The surface covered by the nanobody in this work was a patch of β-strands and neighbouring loops on a DUF3757 domain-containing protein from Pseudomonas, with acidic, basic and nonpolar side chains lying close together.

Target sequence: MTMEIKKVSAGIIAMLAVVGNAYATTMTCPAVASISQTKEGSGYAYVASAPDAKRWVGENPMAADDDLKKVHFKMASIQKEFVACDYEGKDDAAVRMSLKVMAKPVGKAWTGSICKNVSESVCTFE

Starting nanobody (VHH) sequence: EVQLVESGGGLVQAGDSLRLSCTASGRDLDFFYLAWFRQAPGKEREFVSVIIWIYDTTDYADSVRGRFSISADSAKNTVYLQMNSLKPEDTAVYYCAVSRFFSTRGRRSEKYYPHWGQGTQVTVSS

Folding the sequences together gives this model.
């Protein structure tokens, strides 16, 4: 009797919640430390991993080799078919990463489709 | 690869109006800045105007402020430059340019724009 109540109710609810939430993964912009760079033309291309085998991508034709050491997260923006993440630092260092997804903001840190914060972990979306 | 096509140039008289269009096509149309530059014969290319896609935020060179107006139609992937009260000194090839990265500086510098159209001629006779 106790086994049936505990197993059925919790299992069914948890299974449905896991399926829904797992496929609508809550995300943030990539941390600077997770961004890798590759020389491209006169500047650099940038890549970071995203859920579901997707990748954040960016480029800056005016990037210096050490820009990633200088930048910090500045803001996230949600657009119709992608999310953009902007990072800025001293000496004109700037990086923009984008991920082609349809997303909506999560949490109170957003003003419309824009989230400005010192930490990317505050700017959540799904 | 992105491709930009300007149109709407022509020969007009001083005081006339003209509307330029720039249509983007291809892949990765997730632009942040869309700008107009111009180059008169024997002169260096100069900034004219810029719009930020997701904001109603614009900037203009002092020489055109109050006469030119930039706008965008994201559904058509098109940016417009409305040019009123044209002067002979507005004679130039007009180029559109786009950039995907964010920076509070450099939006007036052609260095921040990796993608360019081939230009459309505007000629203003006196």
């Amino acid at each position: 009797m106790t086994m049936e109540i505990k197993k059925v109710s919790a299992g069914i609810i948890a299974m449905l919640a896991v399926v829904g939430n797992a496929y609508a993964t809550t995300m943030t912009c990539p941390a600077v430390a997770s961004i890798s760079q590759t020389k491209e033309g006169s500047g650099y291309a940038y890549v970071a991993s995203a859920p579901d085998a997707k990748r954040w991508v960016g480029e800056n034709p005016m990037a210096a080799d050490d820009d990633l050491k200088k930048v910090h997260f500045k803001m996230a923006s949600i657009q119709k078919e992608f999310v953009a993440c902007d990072y800025e630092g001293k000496d004109d260092a700037a990086v923009r990463m984008s991920l082609k997804v349809m997303a909506k903001p999560v949490g109170k840190a957003w003003t419309g489709s824009i989230c400005k914060n010192v930490s990317e972990s505050v700017c959540t979306f799904e | 690869e992105v491709q930009l096509v300007e149109s709407g140039g022509g020969l007009v008289q001083a005081g006339d109006s003209l509307r330029l269009s720039c249509t983007a096509s291809g892949r990765d149309l997730d632009f942040f800045y869309l700008a107009w530059f111009r180059q008169a014969p024997g002169k260096e290319r100069e900034f004219v105007s810029v719009i930020i896609w997701i904001y109603d935020t614009t900037d203009y060179a002092d020489s055109v402020r109050g006469r030119f107006s930039i706008s965008a139609d994201s559904a058509k992937n098109t940016v417009y430059l409305q040019m009123n009260s044209l002067k002979p000194e507005d004679t130039a090839v007009y180029y559109c340019a786009v950039s995907r990265f964010f920076s509070t500086r450099g939006r007036r510098s052609e260095k921040y724009y990796p993608h360019w159209g081939q230009g459309t001629q505007v000629t203003v006779s006196s």

All structures and outcomes were computed predictions, not laboratory measurements. Residues were numbered sequentially along each chain, not by an antibody scheme. Replacements were always in the binder, and each mutant was built on and compared with the best design so far.

The first mutant combined Y55P in CDR2 with F102L and G106A in CDR3. The starting design had no reliable placement on the target, so the old residues had no assignable contacts. The prediction was a better binder, and all three replacements were kept. L102 lay against target A94, V95 and R96, while P55 and A106 made no consistent contact. Leucine may have suited these small nonpolar residues and the arginine's stalk, although its contribution was not isolated.

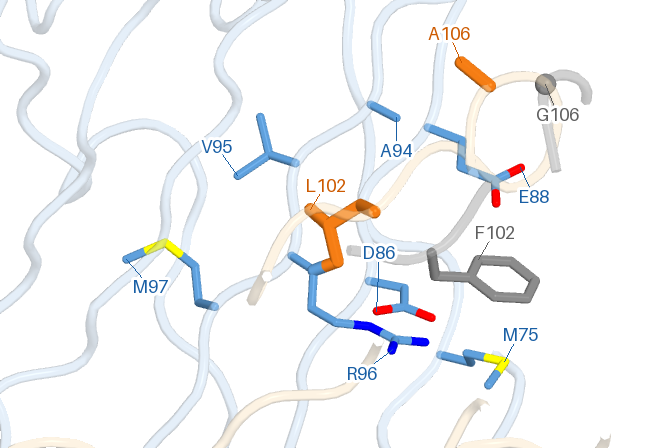
F102L and G106A near target A94, V95 and R96, with old side chains gray, new ones orange and target residues blue. Only one of the repeated predictions is pictured each time, with dashes for its possible hydrogen bonds; a bond that most other predictions lack is treated as absent in the text.

Y112N replaced a CDR3 tyrosine that rested on target M62. Weaker binding was computed, and the mutant was dropped. It could no longer be placed with confidence, perhaps because a small polar amide covered methionine poorly.

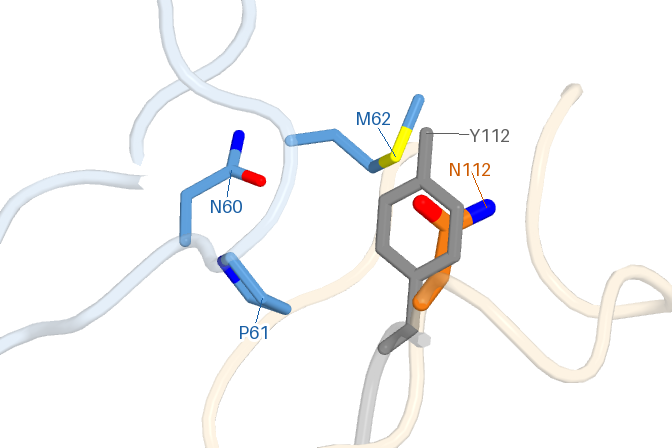
Y112N beside target N60, P61 and M62.

Y33R, L102F and Y112F altered a CDR1 residue with no regular partner and the CDR3 residues touching target A94–R96 and M62. Computationally, this mutant bound comparably to the best design so far, and it was not adopted. R33 found no partner, F102 retained target A94 and R96, and F112 covered target P61 and M62, suggesting that the tyrosine hydroxyl was dispensable. Elsewhere, binder N77 gained a hydrogen bond to target K100, while losses included binder R105's salt bridge with target D92.

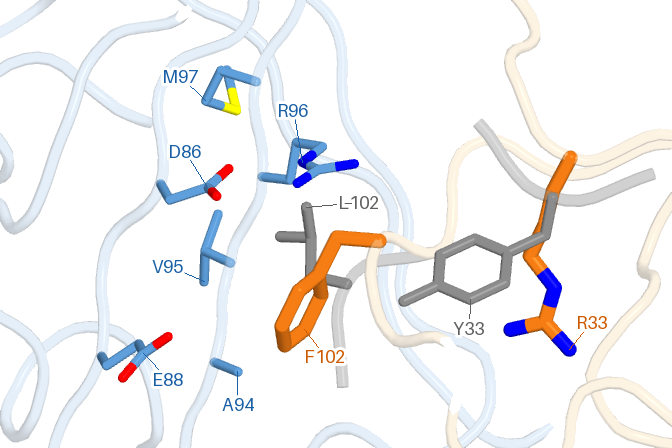
L102F and Y33R, with target D86, E88 and A94–M97.

F32Y, P55F and L102F came next. In CDR1, F32 had lain against target F82, A84, R96 and S98; P55 had no persistent contact, and L102 touched target A94–R96. The modelled complex seemed more loosely bound, and the mutant was discarded. No dependable pose emerged. Since F102 had been tolerated in the preceding combination, the added hydroxyl at 32 or the ring at 55 seemed likelier causes.

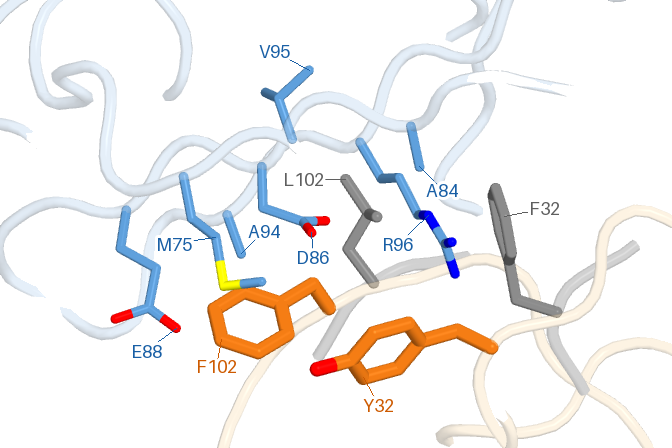
L102F and F32Y, with target residues including A84, A94 and R96.

F32P, I52R and Y112M replaced that same CDR1 phenylalanine, a CDR2 isoleucine with no lasting contact, and the tyrosine on target M62. According to the model, the set likely enhanced binding greatly, and it became the best design so far. The binder shifted, and R52 formed salt bridges with target D86 and E88. P32 touched target R96, while M112 only grazed target M62. Binder D30 now paired with target R96, binder I54 reached target I114, and binder S103 hydrogen-bonded to target D92. Binder W53 left target F82, and binder R105 lost its salt bridge. Better charge pairing plausibly helped, but no single replacement could be credited.

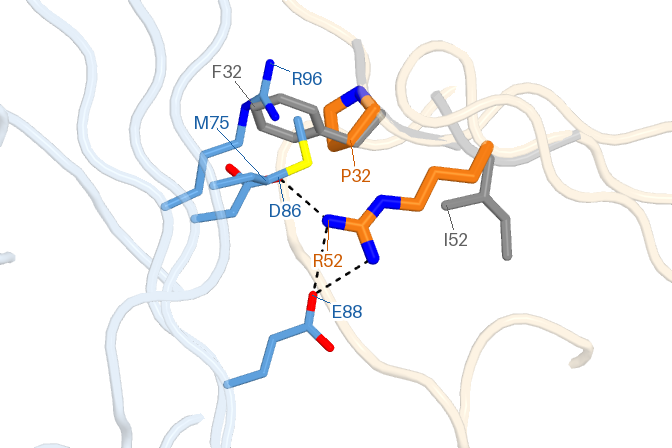
F32P and I52R near target M75, D86, E88 and R96, with the old binder laid onto the new pose.

S103A removed the CDR3 hydroxyl that bonded to target D92. Checked in silico, it looked like a downgrade, so serine stayed. A103 merely brushed target A94, and binder T104 also lost its backbone hydrogen bond to target D92. The serine probably helped hold this stretch of loop against the carboxylate.

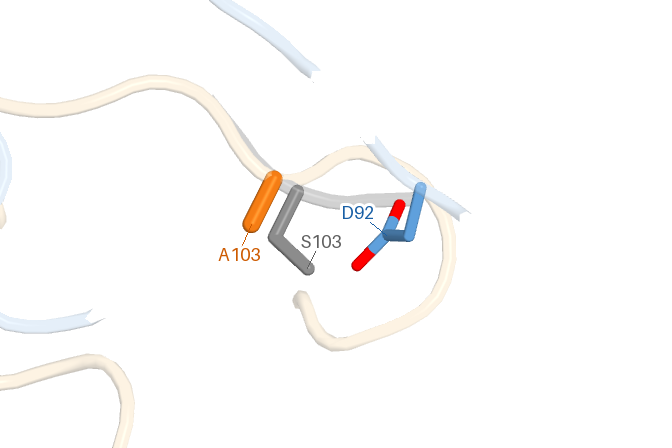
S103A beside target D92.

L29P, F101L and L102E changed a CDR1 leucine that skimmed target F82, a CDR3 phenylalanine on target N60 and P61, and the leucine against target D86, A94 and R96. The result was a far worse predicted binder, which was set aside. Its position on the target was uncertain. Glutamate near target D86 may have been repelled, though the other replacements could also have been responsible.

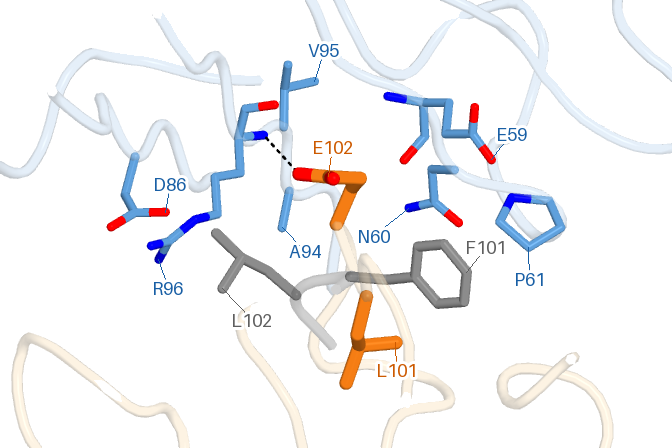
L102E and F101L, with target E59–P61, D86 and A94–R96.

P32Q replaced the proline resting on target R96. Computed binding was much weaker, and proline was retained. Q32 still touched that arginine, but binder D30 lost its salt bridge to it. Binder F101 moved from target N60 and P61 to target R96, and binder M112 settled on target M62. Proline's value may therefore have lain in shaping CDR1 so that neighbouring contacts could form.

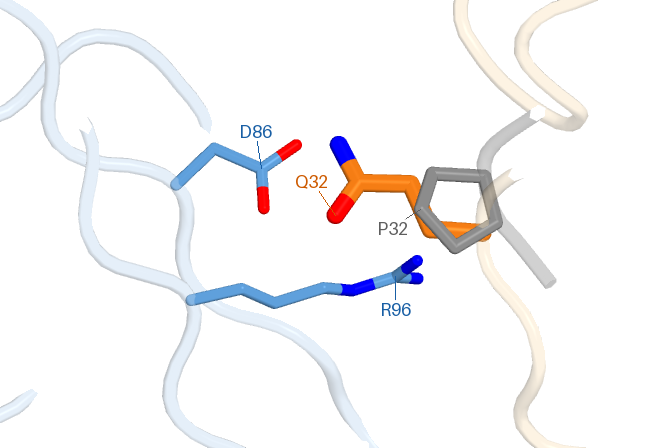
P32Q near target D86 and R96.

D28N neutralized a CDR1 aspartate that formed a salt bridge with target K100. In the calculations it bound about as well as the best design so far, and it was not carried forward. N28 had no stable partner, while binder I54 gained contact with target M75. The salt bridge apparently contributed little, or its loss was offset.

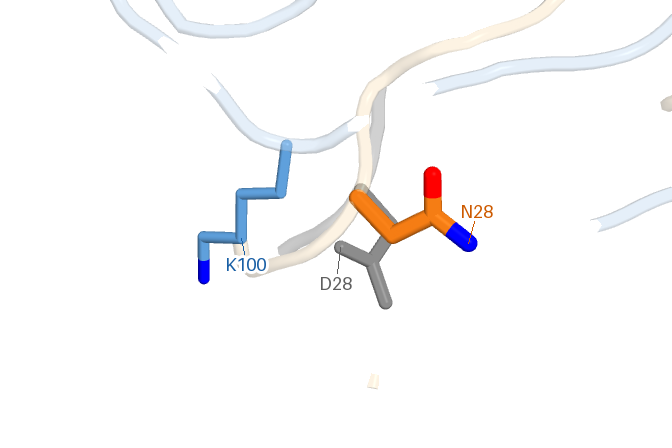
D28N beside target K100.

D28Y, I54Y and S103G replaced the residues contacting target K100, I114 and D92, respectively. With these, the predicted complex appeared less tightly bound, and none was kept. Each tyrosine lay against its predecessor's partner, whereas G103 only brushed target N60 and A94. Binder R105 gained a salt bridge with target D67 and hydrogen bonds to the backbone of target M62 and D91. These evidently did not compensate, and loss of the serine hydroxyl was a plausible cause, as with S103A.

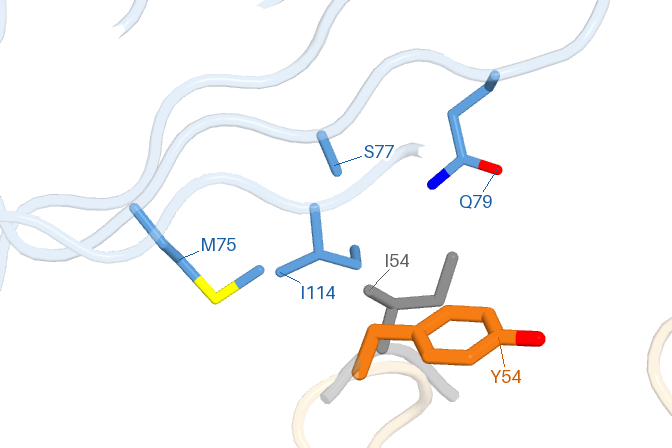
I54Y among target M75, S77, Q79 and I114.

W53T exchanged a CDR2 tryptophan that by then had no consistent target contact. The model indicated that it likely strengthened binding greatly, and this mutant became the best design so far. T53 made no regular contact either, and binder D30 lost a hydrogen bond to target S98. The contacts did not explain the gain; removing a bulky ring may have let the loops settle more favorably.

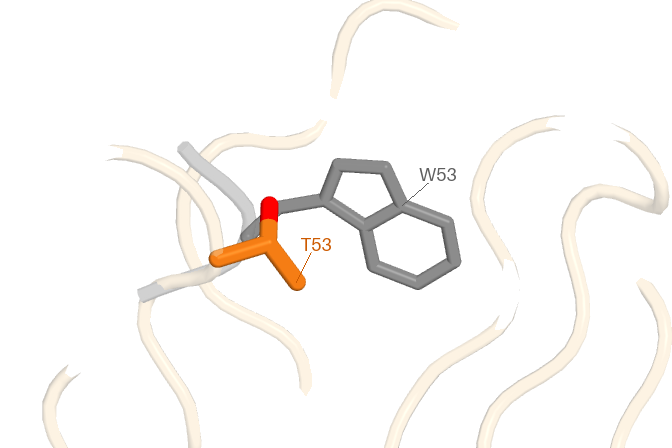
W53T, with no target residue close enough to be drawn.

D30Y replaced the CDR1 aspartate that touched target F82 and paired with target R96. In silico it looked like a large step down, and aspartate remained. Y30 contacted target Q79, F82 and R96 but could not form the salt bridge. The binder shifted, separating its I54 from target S77 and its F101 from target N60 and M62. A small acid apparently fitted here better than a large ring.

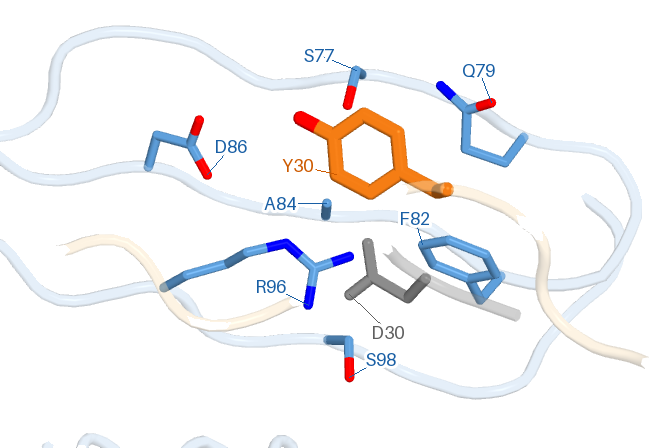
D30Y among target residues including Q79, F82 and R96.

D30W, I54L and A106Y changed that aspartate, the isoleucine on target M75, S77 and I114, and the alanine now touching target M62. The prediction was a much poorer binder, and the set was rejected. No credible placement was found. Another aromatic at 30 echoed D30Y, although altered shape at 54 or crowding at 106 may have contributed.

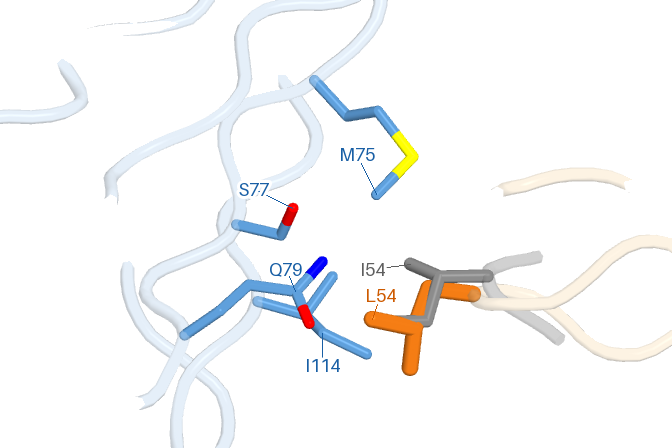
I54L near target M75, S77, Q79 and I114, with the mutant laid onto the earlier design's pose.

P32E, T104R and R105K replaced the proline on target R96 and two CDR3 residues whose backbones hydrogen-bonded to target D92; R105 also lay against that aspartate. Far weaker binding was computed, and the replacements were abandoned. The mutant had no well-defined pose, even though the new charges nominally complemented those target residues. Disturbed loop shapes were a possible reason, consistent with P32Q.

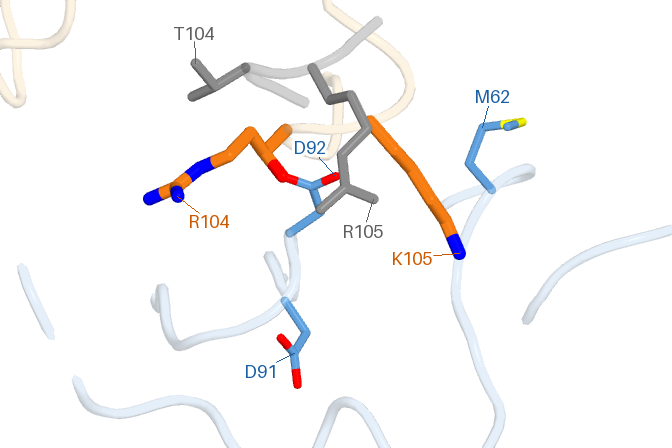
R105K and T104R near target M62, D91 and D92.

R52N, F101V and R105Y altered the arginine bridging target D86 and E88, the phenylalanine on target N60–M62, and the arginine at target D92. Computationally, the mutant compared very unfavorably with the best design so far and was not pursued. Its placement was unresolved. Asparagine could not form salt bridges and valine offered less surface, but the three effects were inseparable.

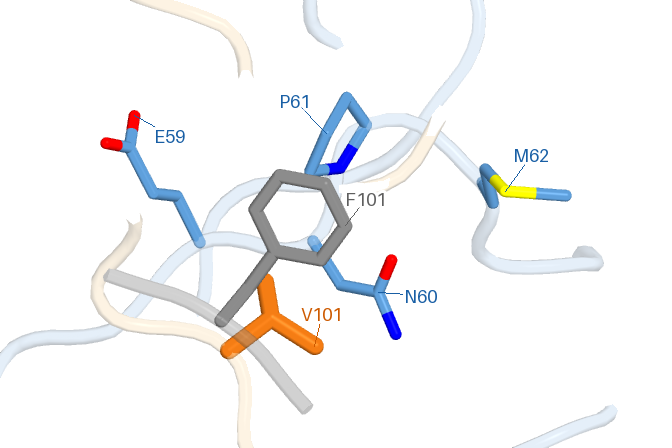
F101V beside target E59–M62.

L29R, R52G and L102F replaced the leucine skimming target F82, the bridging arginine, and the leucine that touched target D86, A94 and R96 and bonded through its backbone to target N60. The modelled complex seemed far more loosely bound, and the mutant was dropped. In a shifted pose, R29 and G52 lacked steady partners and F102 scarcely reached target N60. Binder I54 left target I114 and binder S103 lost its bond to target D92, despite new CDR3 contacts around target E59–M62. Losing R52's salt bridges plausibly contributed, though this was never tested alone.

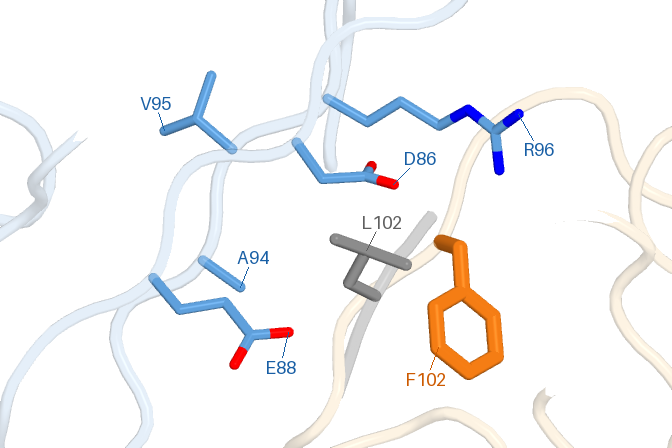
L102F near target D86, E88 and A94–R96.

The best design overall carried F32P, I52R, W53T, Y55P, F102L, G106A and Y112M. It had a confidently modelled interface and was predicted to bind far better than the starting nanobody.

Final sequence: EVQLVESGGGLVQAGDSLRLSCTASGRDLDFPYLAWFRQAPGKEREFVSVIRTIPDTTDYADSVRGRFSISADSAKNTVYLQMNSLKPEDTAVYYCAVSRFLSTRARRSEKMYPHWGQGTQVTVSS

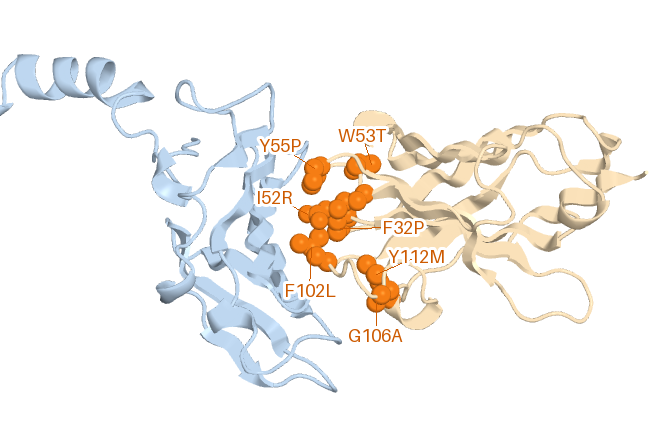
The whole final complex, with the target pale blue, the binder pale orange and side chains differing from the start as orange spheres.

The predictions favored a binder that complemented the target's charges, with aspartate at 30 facing target R96, arginine at 52 facing target D86 and E88, and a serine hydroxyl at 103 holding target D92 alongside the backbone of binder 104 and 105. They also favored proline at 32 and threonine over tryptophan at 53. Nonpolar residues completed the interface, although their individual roles were less certain: binder I54 and P55 around target M75, F101 and A106 along target N60–M62, and L102 against target A94 and R96. The charge at binder 28 appeared optional. The changes to avoid were aromatic rings at 30, loss of the proline at 32 or the hydroxyl at 103 and, on evidence from combined replacements only, removal of the arginine at 52.